# Reading a nanobody interface with a NUDIX protein

The starting design is a nanobody modelled against a NUDIX domain-containing protein from Planctomycetota. All binding effects and structures described here come from structure prediction, not from laboratory measurement.

Target sequence: MTFPDERLELPAAYRFCPQCGHPNPQPGQSPLKCQACGFAVFFGPVAAVGGLIENHRGEILVVRRARDPGKGKWGLPGGFVDPYESAEQALAREVREETGLEITDVRFLVTFPNRYVYAGVAAPVLDLFFQCRPMGDADIRLETRELERYAWCVPDAKLLANMAFDSNRRAIELWKHGPLSRDPESCRE

Starting nanobody: DVQLVESGGGLVQAGGSLRLSCAASGFTFSDYVMYWGRQAPGKGREWVSGISLNGDIAAYASSVKGRFTISRDNAKNTLYLQMNNLKPEDTALYYCARLDIHPKLGILHDYWGQGTQVTVSS

Co-folded model of the target and the binder:
Amino acid sequence: MTFPDERLELPAAYRFCPQCGHPNPQPGQSPLKCQACGFAVFFGPVAAVGGLIENHRGEILVVRRARDPGKGKWGLPGGFVDPYESAEQALAREVREETGLEITDVRFLVTFPNRYVYAGVAAPVLDLFFQCRPMGDADIRLETRELERYAWCVPDAKLLANMAFDSNRRAIELWKHGPLSRDPESCRE
Amino acid sequence: DVQLVESGGGLVQAGGSLRLSCAASGFTFSDYVMYWGRQAPGKGREWVSGISLNGDIAAYASSVKGRFTISRDNAKNTLYLQMNNLKPEDTALYYCARLDIHPKLGILHDYWGQGTQVTVSS
Repeated sequence: MTFPDERLELPAAYRFCPQCGHPNPQPGQSPLKCQACGFAVFFGPVAAVGGLIENHRGEILVVRRARDPGKGKWGLPGGFVDPYESAEQALAREVREETGLEITDVRFLVTFPNRYVYAGVAAPVLDLFFQCRPMGDADIRLETRELERYAWCVPDAKLLANMAFDSNRRAIELWKHGPLSRDPESCRE
Repeated sequence: DVQLVESGGGLVQAGGSLRLSCAASGFTFSDYVMYWGRQAPGKGREWVSGISLNGDIAAYASSVKGRFTISRDNAKNTLYLQMNNLKPEDTALYYCARLDIHPKLGILHDYWGQGTQVTVSS
């Protein structure tokens, strides 16, 4: 927790209009409608992506965060989706930026809601998780401003207890025990 | 460092005028919505007037509408408040504020200066 009051949800943090600064008489409305200038704010979740990047040994890449929120805790490679890109494009971009890896065989796994706390305010996030594989044998080159460590592993209970986001933990649990590891034999005959 | 420095306050008789200035430094002034607030003795902070990035939209509290005019000069990184027909109830510490919006998360918060005192005598 980086701030004392993390109970403040995003719509309630809009005490003023972001266009003219007029006070909001009832913070927490969604959408916000400014009585002075007519500006409207629609509060939707921000989309984010995470990659379960699996190597030939059945391990996934996990990374340890260098910055808050979650400094010193583990997570999956990924980040926010930028305007006008698909979730798959965002994943490839974030993985390349953070680790230097190119990815292939991208498959959707699951979505989970998440809360991202910044400056004492919780913003809703929709996390989209994908299974994928690294291309080739490229070495990991971490973006050290954002990430301080990496590991290839099948995450154990200790690592899962030290995850920055519950959504990431839940995605890893689904990967470890889920139906997506089912028998692929139907296509070989 | 981000700095907001207010000036132009003082003692004035009722019916008089003052012009407040807020000199901004340490950031790209034209990228931010700005507002004036005030705090009277023993009271909470009150929003007075706000202005859009390029100055084309201004809004006012009902208690000051028609008497106060907000403006900005983005070339000089300065926010202004022209206060006319001042009343004793306008007595307060006046501060300028910058509204910050996180570019991806949309989280809104403000940053304000130390303020300049305005005292209106009857």

Numbering is sequential along each chain rather than by an antibody scheme. The binder's CDR1 and CDR2 loops and framework Trp47 meet the target loop running from Phe16 to Pro23. CDR3 reaches from there across a hydrophobic patch that includes target Leu10, Phe80, Tyr118 and Val121. Each mutant is built on and compared with the baseline, the best design so far.

## CDR3 and its neighbours

Problem: What happens on changing binder glycine 106 to proline and leucine 108 to proline?

Solution: The mutant ranks far worse and has no reliable pose. In the baseline, the Gly106 backbone hydrogen-bonds to target Tyr14, while Leu108 rests on target Tyr14 and Phe16. Proline restricts the backbone and lacks an amide hydrogen, so it may distort this arrangement.

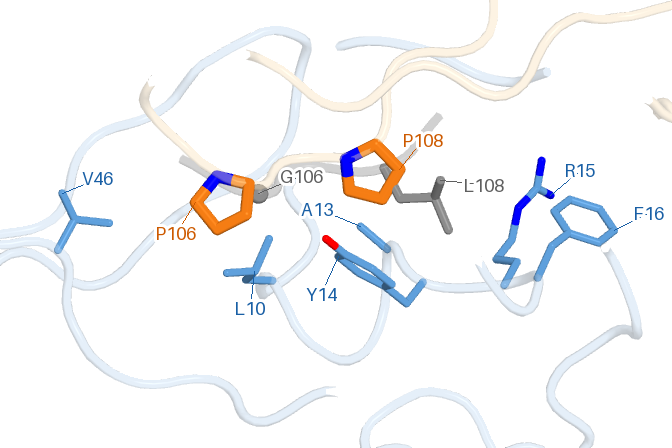
Leucine 108 to proline and glycine 106 to proline near target Tyr14 and Phe16, with old side chains gray, new ones orange and target residues blue. Here and below, any dashes link polar atoms that lie close in one sampled model; the text follows the consensus of the predictions, so the two can differ.

Problem: What about valine 33 to aspartate with aspartate 110 to leucine?

Solution: The calculation strongly disfavors the pair and cannot place the binder confidently. Val33 lies against target Gln19 and Cys20, where burying a charge could be costly. Asp110 only grazes target Phe16, but its replacement may also matter.

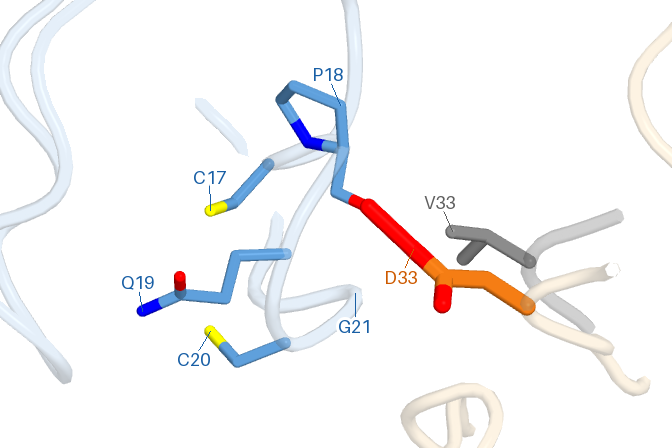
Valine 33 to aspartate beside target Gln19 and Cys20.

Problem: How does glycine 106 to proline fare with aspartate 110 to alanine?

Solution: A much weaker binder is expected, with an uncertain pose. Proline may again disturb the backbone bond to target Tyr14, though its effect is not isolated.

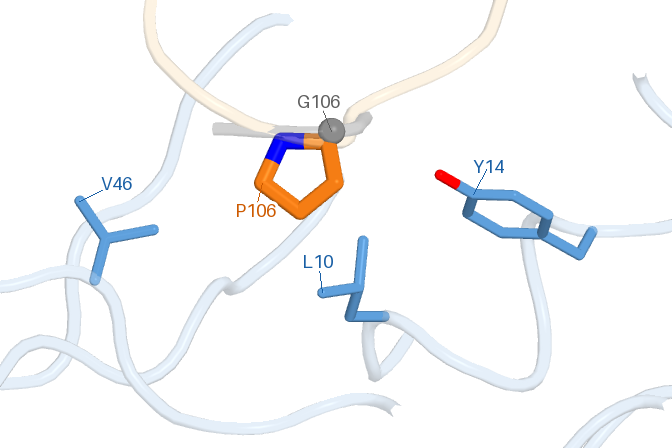
Glycine 106 to proline near target Leu10, Tyr14 and Val46.

Problem: What follows from glycine 50 to isoleucine and isoleucine 101 to tryptophan?

Solution: The predicted effect is strongly negative, and no dependable pose emerges. Gly50 brushes target Cys20 and Ile101 leans on target Pro18. Both edits add bulk, perhaps more than fits.

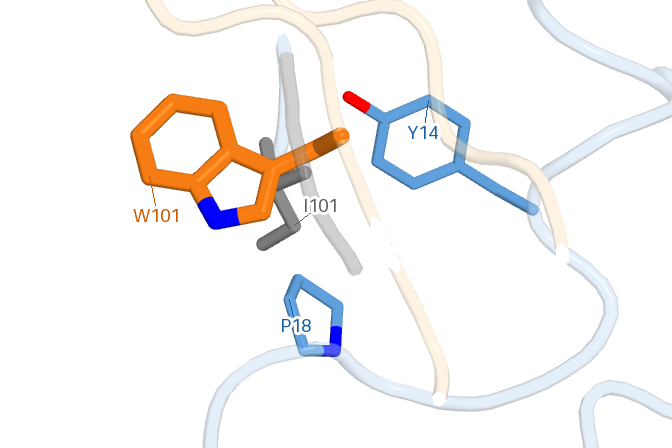
Isoleucine 101 to tryptophan near target Tyr14 and Pro18.

Problem: And glycine 106 to proline with isoleucine 107 to phenylalanine?

Solution: This ranks worse. Ile107 nestles among target Leu10, Tyr118, Val121 and Ala123. A rigid ring next to proline might fit poorly, but the new pose is too uncertain to tell.

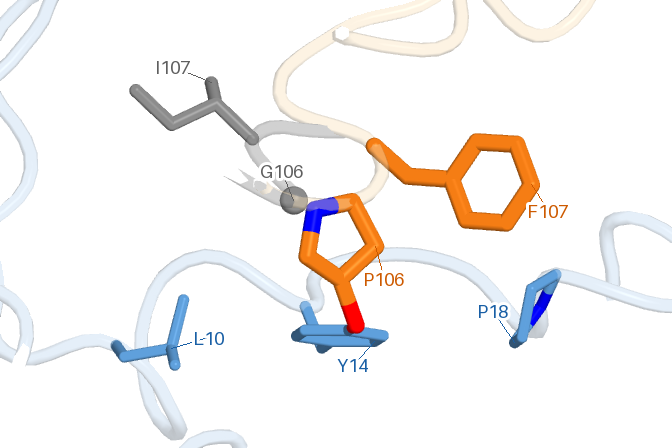
Isoleucine 107 to phenylalanine and glycine 106 to proline near target Leu10 and Tyr14, with the old binder laid onto the new pose.

## CDR2 and the target's strands

Problem: What do leucine 53 to alanine and histidine 109 to leucine do?

Solution: The mutant ranks far better and becomes the baseline. Position 53 has no steady target contact before or after. His109 has none either, but Leu109 reaches target Ala119, plausibly extending the hydrophobic interface. Either edit could contribute.

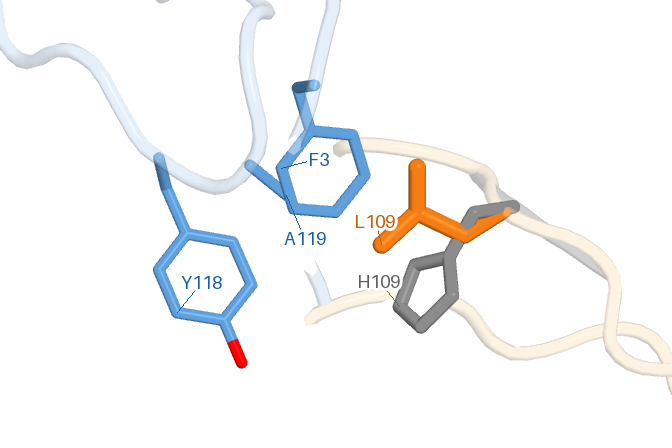
Histidine 109 to leucine near target Phe3, Tyr118 and Ala119.

Problem: How do isoleucine 57 to leucine and isoleucine 107 to threonine compare?

Solution: They are strongly disfavored by the calculation. Leu57 keeps target Gln19 but loses Cys20. Thr107 keeps target Leu10 and Val121 but loses Tyr118 and Ala123, and its hydroxyl probably suits this oily patch poorly.

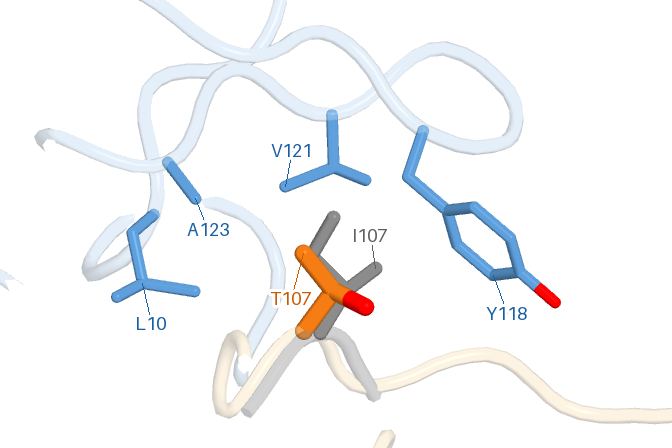
Isoleucine 107 to threonine among target Leu10, Tyr118, Val121 and Ala123.

Problem: What comes of histidine 102 to aspartate with isoleucine 107 to methionine?

Solution: Much weaker binding is predicted, without a trustworthy pose. Both original residues contact target Tyr118, and a carboxylate and a flexible chain may cover its ring less well.

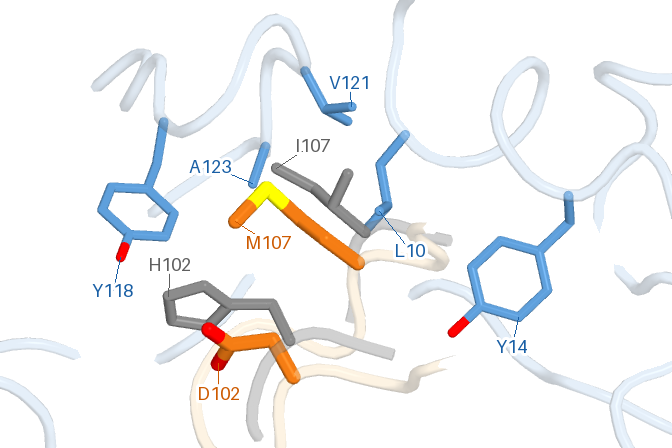
Isoleucine 107 to methionine and histidine 102 to aspartate around target Tyr118 and Val121.

Problem: What of tyrosine 35 to tryptophan and isoleucine 57 to tryptophan?

Solution: The design ranks far worse and its placement is unresolved. Tyr35 meets target Phe16, and Ile57 meets target Gln19 and Cys20. Larger side chains may crowd that loop.

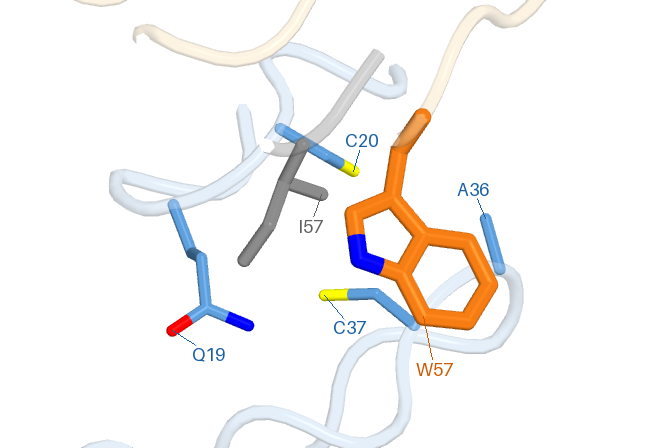
Isoleucine 57 to tryptophan near target Gln19, Cys20 and Cys37.

Problem: How does alanine 59 to glutamine fare with isoleucine 107 to valine?

Solution: The predicted effect is positive, and both edits join the baseline. Ala59 contacts target His22, while the longer Gln59 also reaches target Cys20 and Ala36. Val107 stays branched and nonpolar, giving up only target Ala123, and binder Leu108 loses target Phe16. Glutamine's reach may outweigh these losses, though neither edit is tested alone.

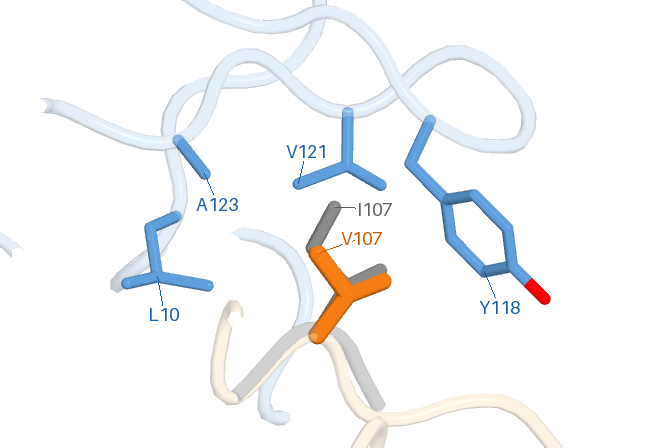
Isoleucine 107 to valine among target Leu10, Tyr118, Val121 and Ala123.

## Around target Asp82

Problem: What happens with isoleucine 57 to glutamine and lysine 104 to histidine?

Solution: The ranking is about the same, so the baseline stays. Gln57 only skims target Gln19, Cys20 and Cys37, against which isoleucine packs. His104 keeps target Phe80 and replaces the salt bridge to target Asp82 with a hydrogen bond, which may be an adequate substitute.

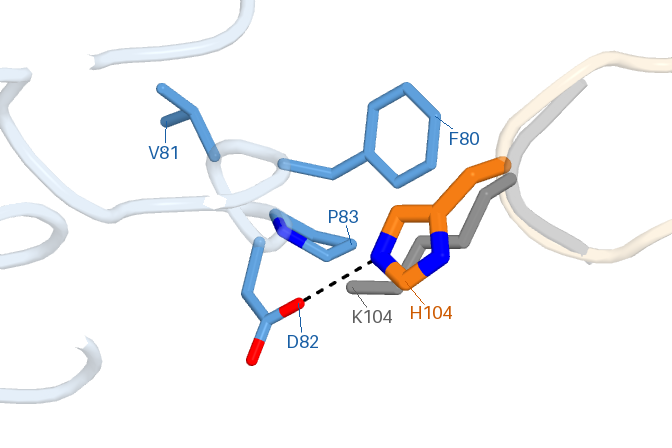
Lysine 104 to histidine beside target Phe80 and Asp82.

Problem: And lysine 104 to arginine with valine 107 to methionine?

Solution: This is expected to be a much weaker binder. Both positions keep their partners, and binder Leu108 regains target Phe16, so lost contacts are no explanation. Arg104 does approach target Arg93, suggesting charge repulsion, and flexible methionine may cost more to hold in place.

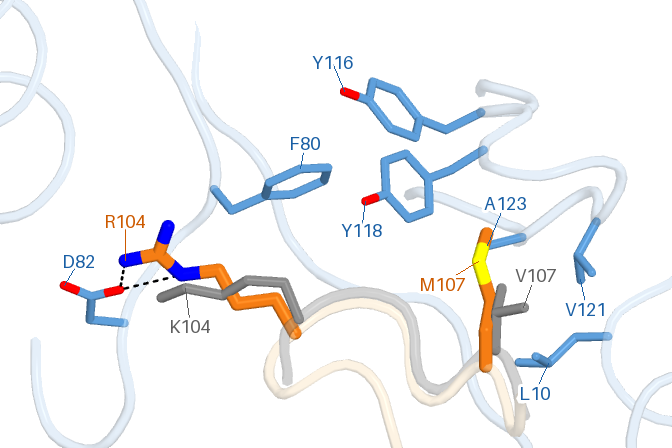
Valine 107 to methionine and lysine 104 to arginine near target Phe80, Asp82 and Tyr118.

## Around target Cys20

Problem: What do isoleucine 51 to valine and leucine 99 to phenylalanine bring?

Solution: The calculation heavily disfavors them. Phe99 keeps target Phe16 and adds Gly21, but position 51 loses its backbone hydrogen bond to target Cys20, and binder Ile57 leaves target Gln19. CDR2 may have shifted against the loop.

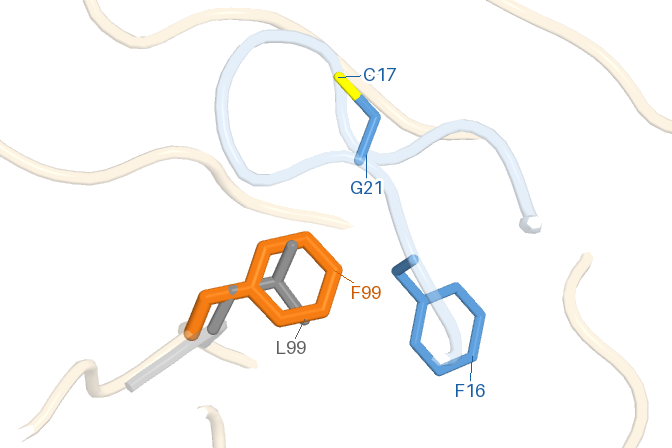
Leucine 99 to phenylalanine near target Phe16 and Gly21.

Problem: How about glycine 50 to leucine with alanine 53 to serine?

Solution: The mutant ranks far worse, with no convincing pose. Gly50 and Ala53 lightly touch target Cys20 and Gln19, respectively. Like the earlier isoleucine, leucine may be too large for position 50.

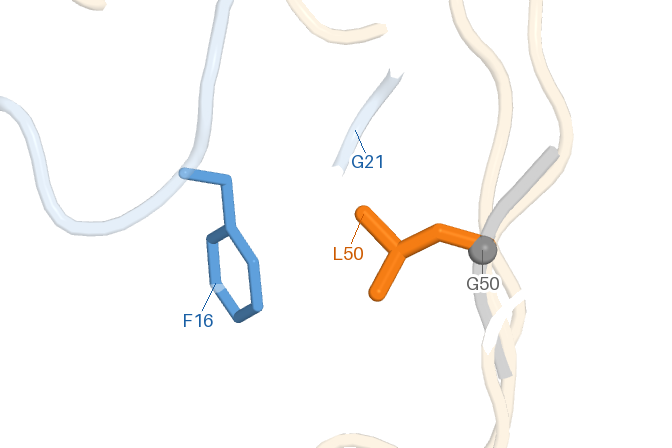
Glycine 50 to leucine near target Phe16 and Gly21, with the old binder laid onto the new pose.

## CDR3 and the target's aromatic residues

Problem: What results from glycine 106 to tryptophan and leucine 108 to alanine?

Solution: The predicted effect is negative. Trp106 preserves the backbone bond to target Tyr14, but Ala108 loses target Pro18 and binder Ile57 loses target Cys37. New contacts from binder Leu99, Ile101 and Asp110 apparently do not compensate.

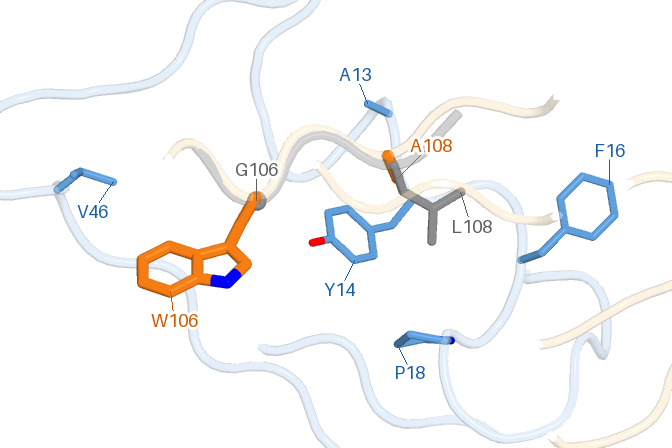
Leucine 108 to alanine and glycine 106 to tryptophan near target Tyr14, Phe16 and Pro18.

Problem: Where do isoleucine 101 to aspartate and aspartate 110 to threonine lead?

Solution: Binding is expected to be much weaker. Position 101 and binder Leu108 both lose target Pro18, while Thr110 merely grazes target Thr2 and Phe16. Charged aspartate is probably a poor partner for proline's nonpolar ring.

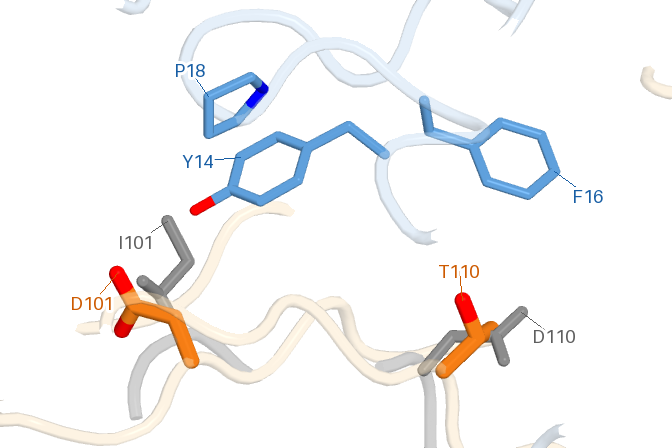
Aspartate 110 to threonine and isoleucine 101 to aspartate near target Phe16 and Pro18.

Problem: What is the effect of serine 52 to arginine with leucine 105 to phenylalanine?

Solution: The pair ranks worse. Arg52 presses on target Gln19 and Cys20, which serine only brushes, but binder Ile57 loses both and the Ile51 backbone bond disappears. Phe105 trades target Tyr118 for Val46, which binder Lys104 also gains. The larger side chains seem to displace useful contacts.

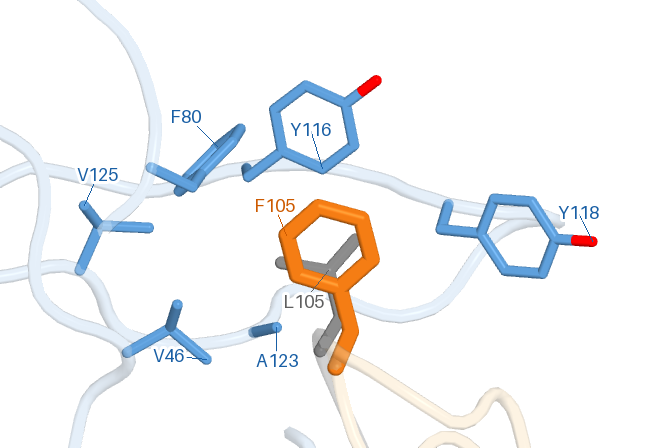
Leucine 105 to phenylalanine among target Val46, Phe80, Tyr116 and Tyr118.

## The whole interface

The best design ranks far better than the start and has a confidently predicted interface. It carries leucine 53 to alanine, alanine 59 to glutamine, isoleucine 107 to valine and histidine 109 to leucine.

Final nanobody: DVQLVESGGGLVQAGGSLRLSCAASGFTFSDYVMYWGRQAPGKGREWVSGISANGDIAQYASSVKGRFTISRDNAKNTLYLQMNNLKPEDTALYYCARLDIHPKLGVLLDYWGQGTQVTVSS

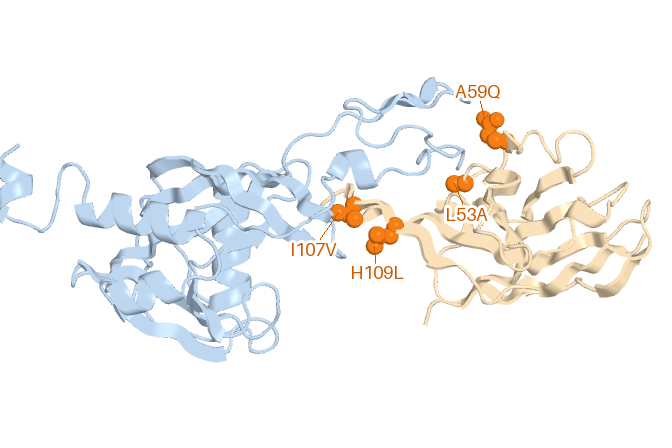
The final complex, with the target pale blue, the binder pale orange and side chains that differ from the start as orange spheres.

Because the edits come in pairs, preferences at single positions are inferences. Along the target's Phe16 to Pro23 loop, the predictions favor close packing by binder Val33, Tyr35, Trp47, Leu99 and Ile101, a far-reaching Gln59, and an intact backbone bond from Ile51. Across the hydrophobic patch and its edges, they favor binder leucines at 105, 108 and 109, with a compact, branched, nonpolar residue at 107. Facing target Asp82, lysine or histidine appears acceptable at binder position 104.

The predictions disfavor prolines at binder positions 106 and 108, aspartate at the packing positions 33, 101 and 102, threonine or methionine at 107, and added bulk at Gly50 or its neighbours along the target loop.